# Editing a nanobody against a DUF3293 protein

The surface this nanobody covers is mostly strands, lined with tryptophans and small alanines and bordered by loops and charged helices. It belongs to a DUF3293 domain-containing protein from Acetobacteraceae.

Target: MPSAMDRGYRISRYAAGPVAARIGEPSPSADAWMAEHRAASLILITAWNPMSRPMPRRWNEEAHRRLLRALKGRPVAEGWSGNGPWQEWTIATPGGVRLGRRLCRIFRQRAFVLLRRNRRTLLVYS

Starting nanobody: QVQLVESGGGLVQAGGSLRLSCAASGSILSDNLVGWYRQAPGKQRELVAAILTDGNTHYADSVKGRFTLSRDNAKNTVYLQMNSLKPEDTAVYYCNVFDKGNYWGQGTQVTVSS

In silico complex, binder last:
């Protein structure tokens, strides 16, 4: 049975730049972005609120800067993801499960979002 | 049908100011996170600023301290005040809401001359 946390992730809206996605659905905007960057897949991830625990504003903003520094030299799009009052600064970047799990370990995130061309949006736990 | 309409763009000298508006019918702007994005020729659309549902605002480092986002619920409008404009701020500016659908305005051109 899915947990309340899993259900929260699954009903959330995930966005970064022109990319918009929902778990279990295809994302034409993600497909277009992947094609533009000649990528087979992309991930969406946040550095905010490690282990799903609310953090102060300044801490979250600095965490986001650390994520951008870790991705320096890569294509990155930025946006906001969440549901209701839970909203987090989010990035999209070309990459697959290896990159997503590495970033989750570094930034102590429980999951990331994976998109592959013409496939349903996946939630991947680290 | 959701429509977002940006306005307030134009030509301005470096160091000048502009105020952009994003208007919509109903409560979509007051009930949702509203993002401002910009796109310069040959570049990807980039996040500039966001105002969250709780009223907190967040800014890209490139505009922090110069741009201010605010919301006027009585007018169903979100404003982006842009001060100390630089030529690198030249772009088409878009407002965005991702609610049931992912909604974008048509964009408003901002041109900053040196």

All structures and binding effects here are computed estimates, and none has been measured. Numbering runs sequentially along each chain, without an antibody numbering scheme. Each design edits the template, the best binder so far. Edited residues are always the binder's, and the residues they touch are the target's.

## L33K+T53V+H58S

L33 in CDR1 rests on W80 and Q87. In CDR2, T53's backbone hydrogen-bonds to Q87, while H58 nestles among W48, R57, E61, W80 and W89, hydrogen-bonding to E61. Would you expect L33K+T53V+H58S to loosen the hold?

Prediction: Yes, greatly. No reliable pose emerges. Serine may underfill the site and lysine may suit W80 poorly, but the edits cannot be separated.

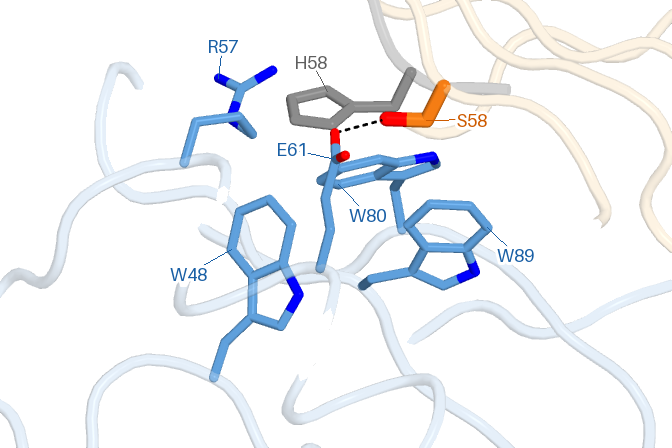
H58S (old side chain gray, new orange) with target W48, R57, E61, W80 and W89 (blue). The close-ups each come from a single predicted structure, whose polar contacts are dashed; only those that persist from model to model count as bonds in the text.

## N102G

N102 in CDR3 lies against A20. Does N102G hurt or help binding?

Prediction: It hurts badly. Glycine only grazes R13, binder F98 trades A20 for W80 and S81, and backbone hydrogen bonds to Q87 and R22 disappear. Added flexibility may unsettle the loop.

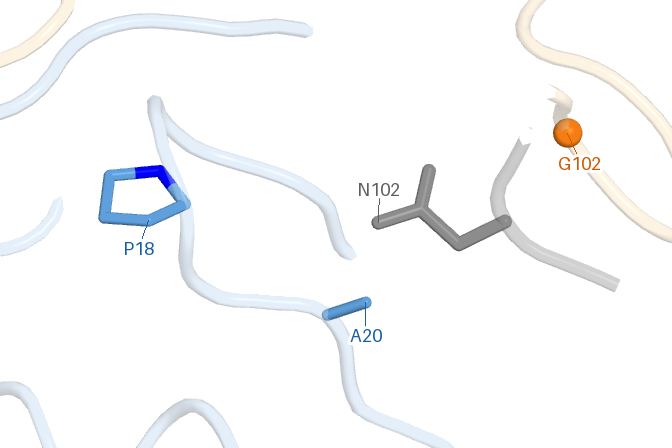
N102G with target P18 and A20.

## F98M

F98 in CDR3 covers R13, Y14, A15 and A20. Does F98M strengthen the hold?

Prediction: No, binding gets much weaker. The binder's placement becomes uncertain. A flexible chain probably covers this strand surface less well than a flat ring.

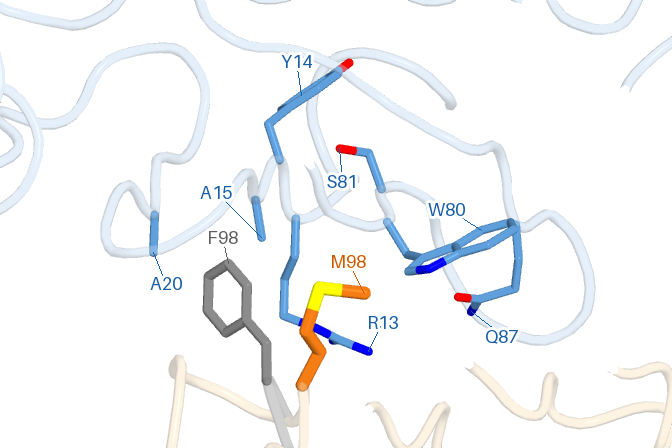
F98M with target R13, Y14, A15 and A20.

## F98V

What would you expect if F98V put valine on that same R13 and alanine patch?

Prediction: Expect far weaker binding. There is no convincing pose. Valine is hydrophobic too, so the ring's reach and shape seem to matter.

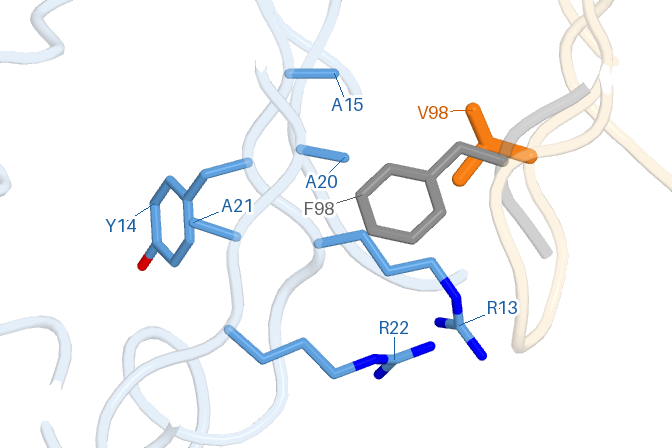
F98V, laid onto the earlier pose, with target R13, Y14, A15 and A20.

## L33V+D99L

L33 touches W80 and Q87, and D99 in CDR3 makes backbone hydrogen bonds to R13 and R22. Would you expect L33V+D99L to loosen the hold?

Prediction: No, it tightens, and this becomes the template. V33 keeps its partners, while L99 drops R22, keeps R13 and adds G82 and Q87. Binder Y37 gains a hydrogen bond to E78's backbone. Either edit might improve the seating.

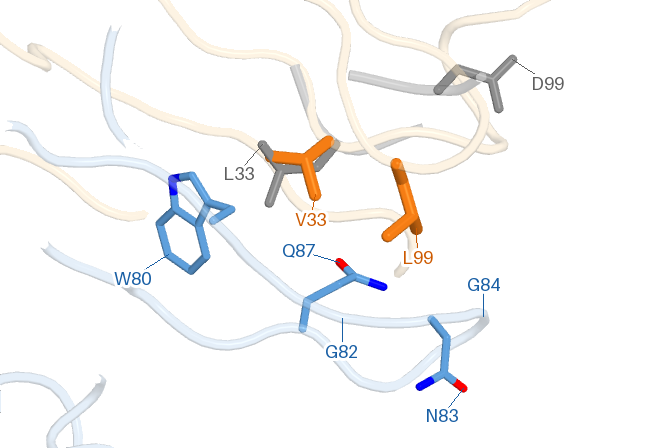
L33V+D99L, with the old binder laid onto the new pose, near target W80, G82 and Q87.

## N102Y

N102 now only brushes A20. Does N102Y hurt or help?

Prediction: It helps, and the template takes it on. Tyrosine lies across A15 and A20 and hydrogen-bonds to G17's backbone. These small residues probably leave room for a ring while exposing backbone to its hydroxyl.

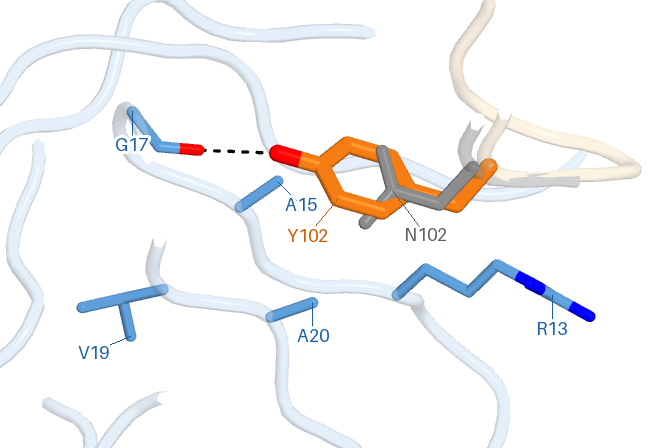
N102Y with target A15, G17 and A20.

## L52Q+Y59N

In CDR2, L52 leans on W48 and W80, and Y59 skims W89. Does L52Q+Y59N strengthen the hold?

Prediction: No, binding weakens sharply. No dependable pose is found. A polar amide may suit the tryptophans poorly, though Y59N could also be responsible.

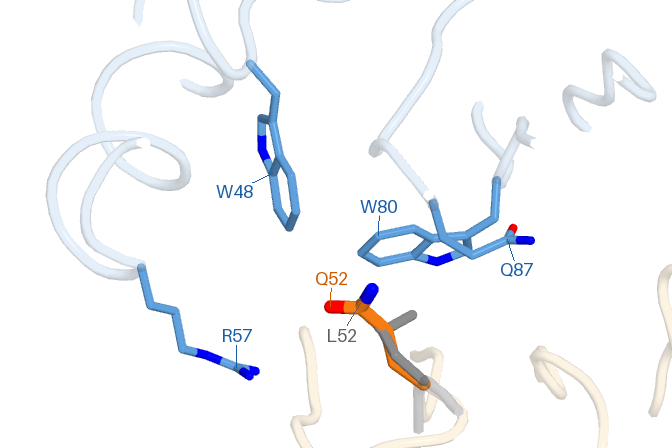
L52Q with target W48, W80 and Q87.

## T57D

Binder T57 in CDR2 hydrogen-bonds through its backbone to target R57. What would you expect from T57D?

Prediction: Likely weaker binding. Aspartate keeps that bond and adds a salt bridge to R57, while binder L99 leaves G82. The contacts hardly explain the decline; perhaps the bridge does not repay the cost of shedding water.

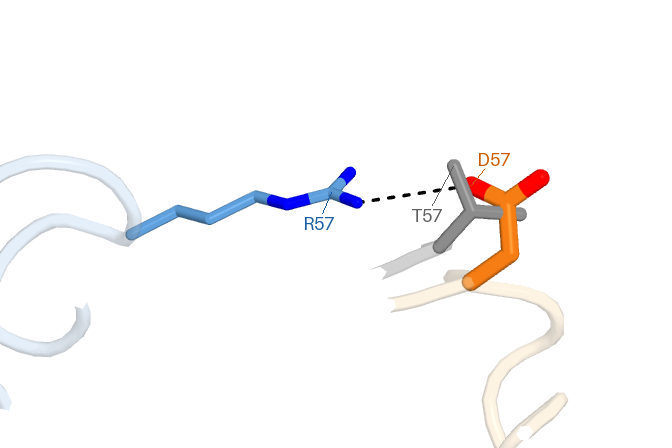
T57D with target R57.

## L52I+F98Y+L99D

L52 touches W48 and W80, and F98 now meets R13, A15, W80 and S81. L99 bonds to R13 through its backbone and contacts G82, N83, G84 and Q87. Would you expect L52I+F98Y+L99D to loosen the hold?

Prediction: No, it tightens, giving a new template. I52 sits on W80 and Q87, Y98 covers R13, A15 and A20, and D99 retains just the R13 bond. Binder T53 switches its hydrogen bonding from Q87 to G84's backbone, and Y102 reaches P18. The loops may settle better together, but no single edit can be credited.

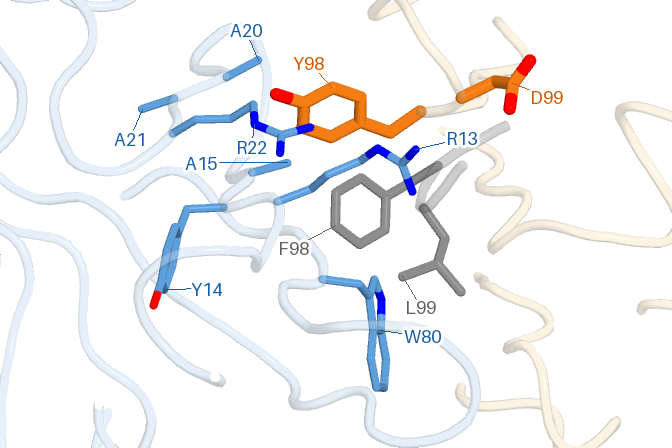
F98Y+L99D with target R13, A15, A20 and W80.

## H58I+Y98F+Y102N

H58 sits among the tryptophans and bonds to E61. Y98 covers R13, A15 and A20, while Y102 spans A15, G17, P18 and A20. Does H58I+Y98F+Y102N hurt or help?

Prediction: It hurts a great deal. I58 loses R57 and the E61 bond, F98 keeps the patch, and N102 reaches only A20. Undoing the favorable N102Y probably accounts for some of the drop.

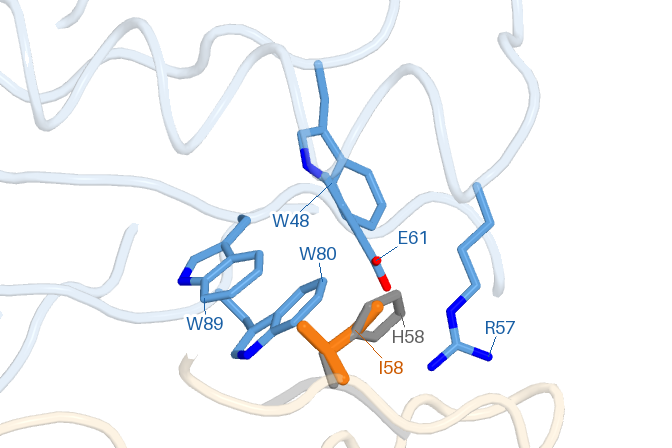
H58I with target W48, R57, E61, W80 and W89.

## D99N

D99 meets R13 through a backbone hydrogen bond. Does D99N strengthen the hold?

Prediction: No, binding stays roughly where it was, so the template stands. Asparagine makes the same bond, suggesting that the charge matters little.

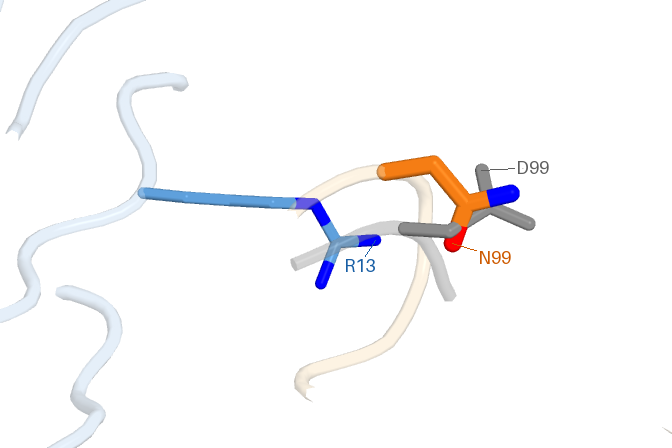
D99N with target R13.

## H58Y+Y102M

H58 hydrogen-bonds to E61 from its tryptophan-lined site, and Y102 bonds to G17 from the alanine patch. What would you expect from H58Y+Y102M?

Prediction: Expect about the same binding, with no change of template. Both bonds vanish, but Y58 keeps histidine's neighbors, M102 covers P18 and A20, and binder D99 gains a salt bridge to R13. Packing may be enough, or gains may offset losses.

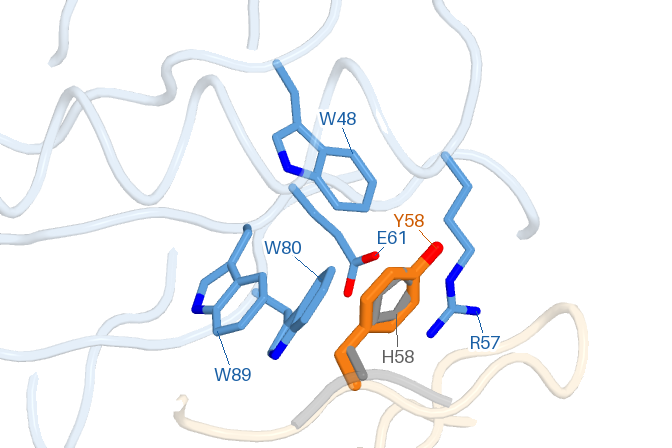
H58Y with target W48, R57, E61, W80 and W89.

## I52W+T57N+D99N

I52 rests on W80 and Q87, while the backbones of T57 and D99 bond to target R57 and R13. Would you expect I52W+T57N+D99N to loosen the hold?

Prediction: Yes, severely. The complex has no trustworthy arrangement. D99N alone is neutral, so suspicion falls on crowding by tryptophan or on T57N.

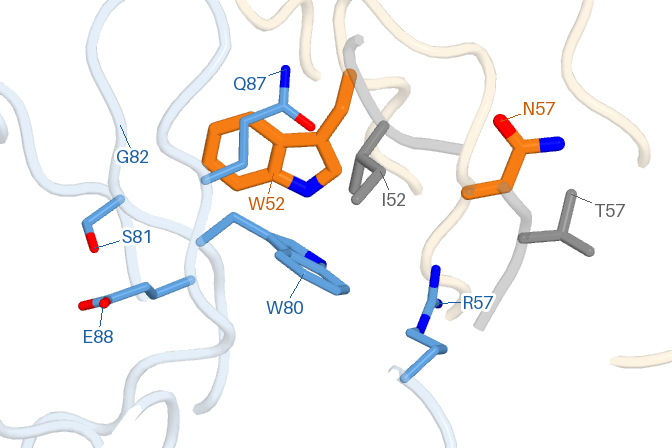
I52W+T57N with target R57, W80 and Q87.

## T53N+Y98M

T53 touches Q87 and bonds to G84's backbone; Y98 covers R13, A15 and A20. Does T53N+Y98M hurt or help?

Prediction: It hurts. N53 keeps its contacts and adds P85, but M98 touches only R13. Uncovering the alanines is the likelier cause, echoing F98M.

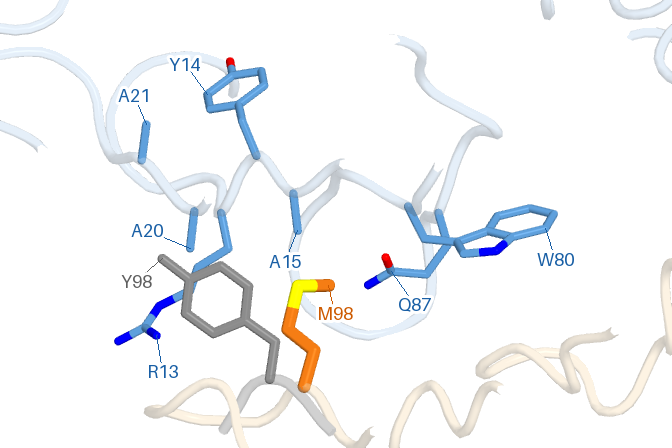
Y98M with target R13, A15 and A20.

## H58M+Y98K

H58 lies between the tryptophans, R57 and E61, and Y98 lies over R13 and the alanines. Does H58M+Y98K strengthen the hold?

Prediction: No, binding gets weaker. M58 keeps the packing without the E61 bond. K98 leaves A20, reaches W80 and hydrogen-bonds to Q87 and R13's backbone. Those bonds may not replace a ring, especially with a positive charge near R13.

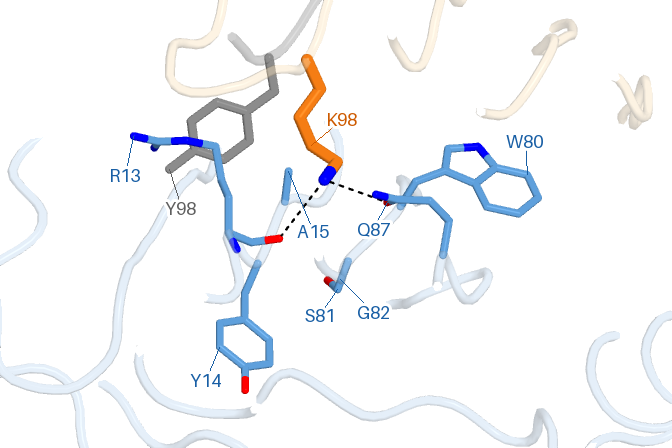
Y98K with target R13, A15, W80 and Q87.

## I52W+H58W

I52 and H58 both touch W80, with H58 also meeting W48 and W89. What would you expect from I52W+H58W?

Prediction: Much weaker binding, most likely. No credible pose appears. The added bulk may overfill the space around W80, although neither edit is tested alone.

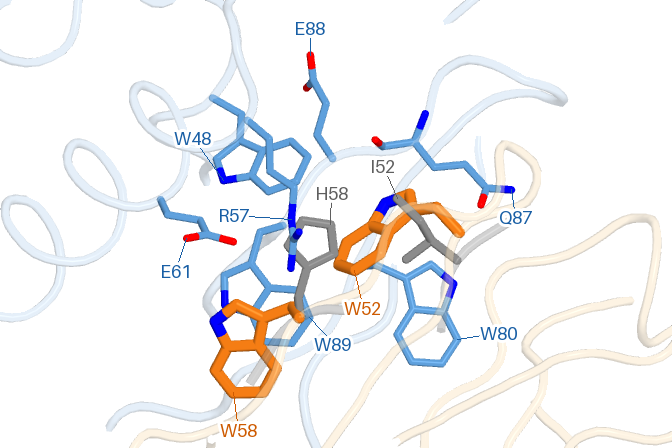
I52W+H58W with target W48, W80 and W89.

## H58V

H58 reaches both the tryptophans and E61. Would you expect H58V to loosen the hold?

Prediction: Yes, it loosens. Valine still meets the tryptophans and R57 but loses E61 entirely. It is probably too short to span the site.

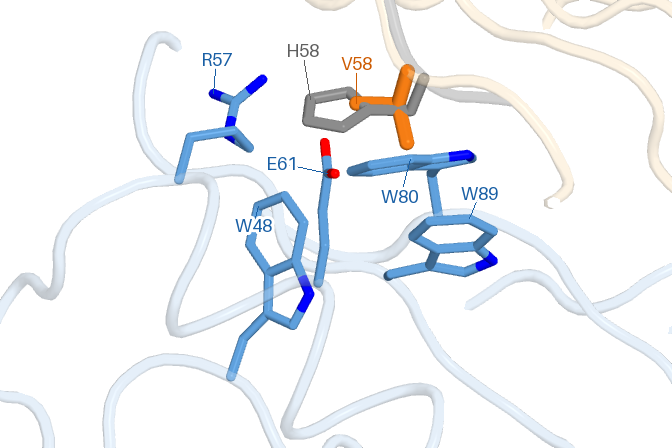
H58V with target W48, R57, E61, W80 and W89.

## Y98N+K100R+Y102F

In CDR3, Y98 and Y102 share A15 and A20, Y102 bonds to G17, and K100 grazes R13. Does Y98N+K100R+Y102F hurt or help?

Prediction: It hurts. N98 leaves the alanines and bonds to W80's backbone, while R100's backbone bonds to R13. F102, along with binder Y37 and W104, loses G17. Thinner coverage plausibly outweighs the new bonds.

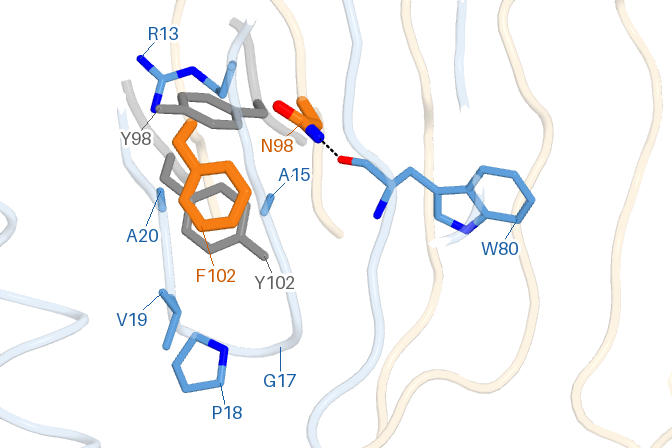
Y98N+Y102F with target R13, A15, G17, A20 and W80.

## I52V

I52 contacts W80 and Q87. Does I52V strengthen the hold?

Prediction: No, binding is about the same, and the template stays. Valine lets go of Q87 but keeps W80, apparently the more important partner.

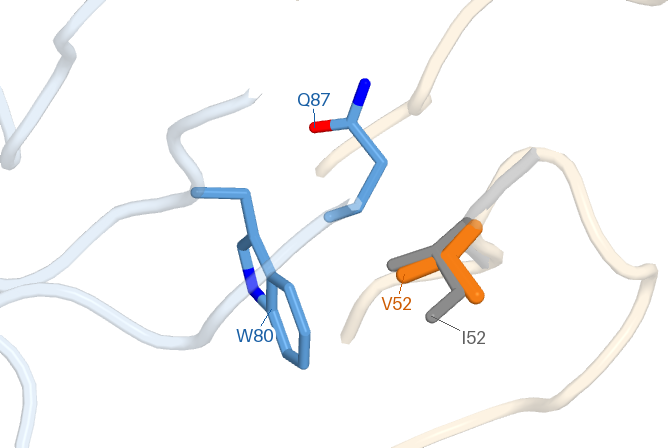
I52V with target W80 and Q87.

## The final design

The best design carries L33V+L52I+F98Y+N102Y, with position 99 back at aspartate. It has a confidently modelled interface and far better predicted binding than the start.

Final nanobody: QVQLVESGGGLVQAGGSLRLSCAASGSILSDNVVGWYRQAPGKQRELVAAIITDGNTHYADSVKGRFTLSRDNAKNTVYLQMNSLKPEDTAVYYCNVYDKGYYWGQGTQVTVSS

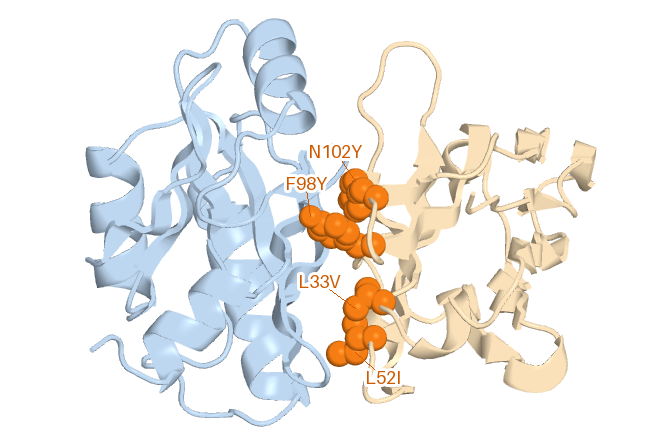
The final complex, with the target pale blue, the binder pale orange and changed side chains as orange spheres.

## What this target wants

On the target's R13, A15 and A20 patch, the predictions favor an aromatic ring at binder position 98; every design without one fares worse. Beside it, tyrosine at 102 beats asparagine, and glycine does badly. Methionine there breaks even when paired with H58Y.

Around target W80, they favor compact hydrophobic side chains: valine at binder 33 and isoleucine or valine at 52. Binder 58 seems to need enough reach to span the tryptophans and target E61, as histidine and tyrosine do. Binder 99 works through its backbone and accepts aspartate or asparagine.

The predictions argue against aspartate at binder 57, short side chains at 58 and, less certainly, tryptophan or glutamine at 52. Overall, they favor well-fitted packing over extra polar contacts.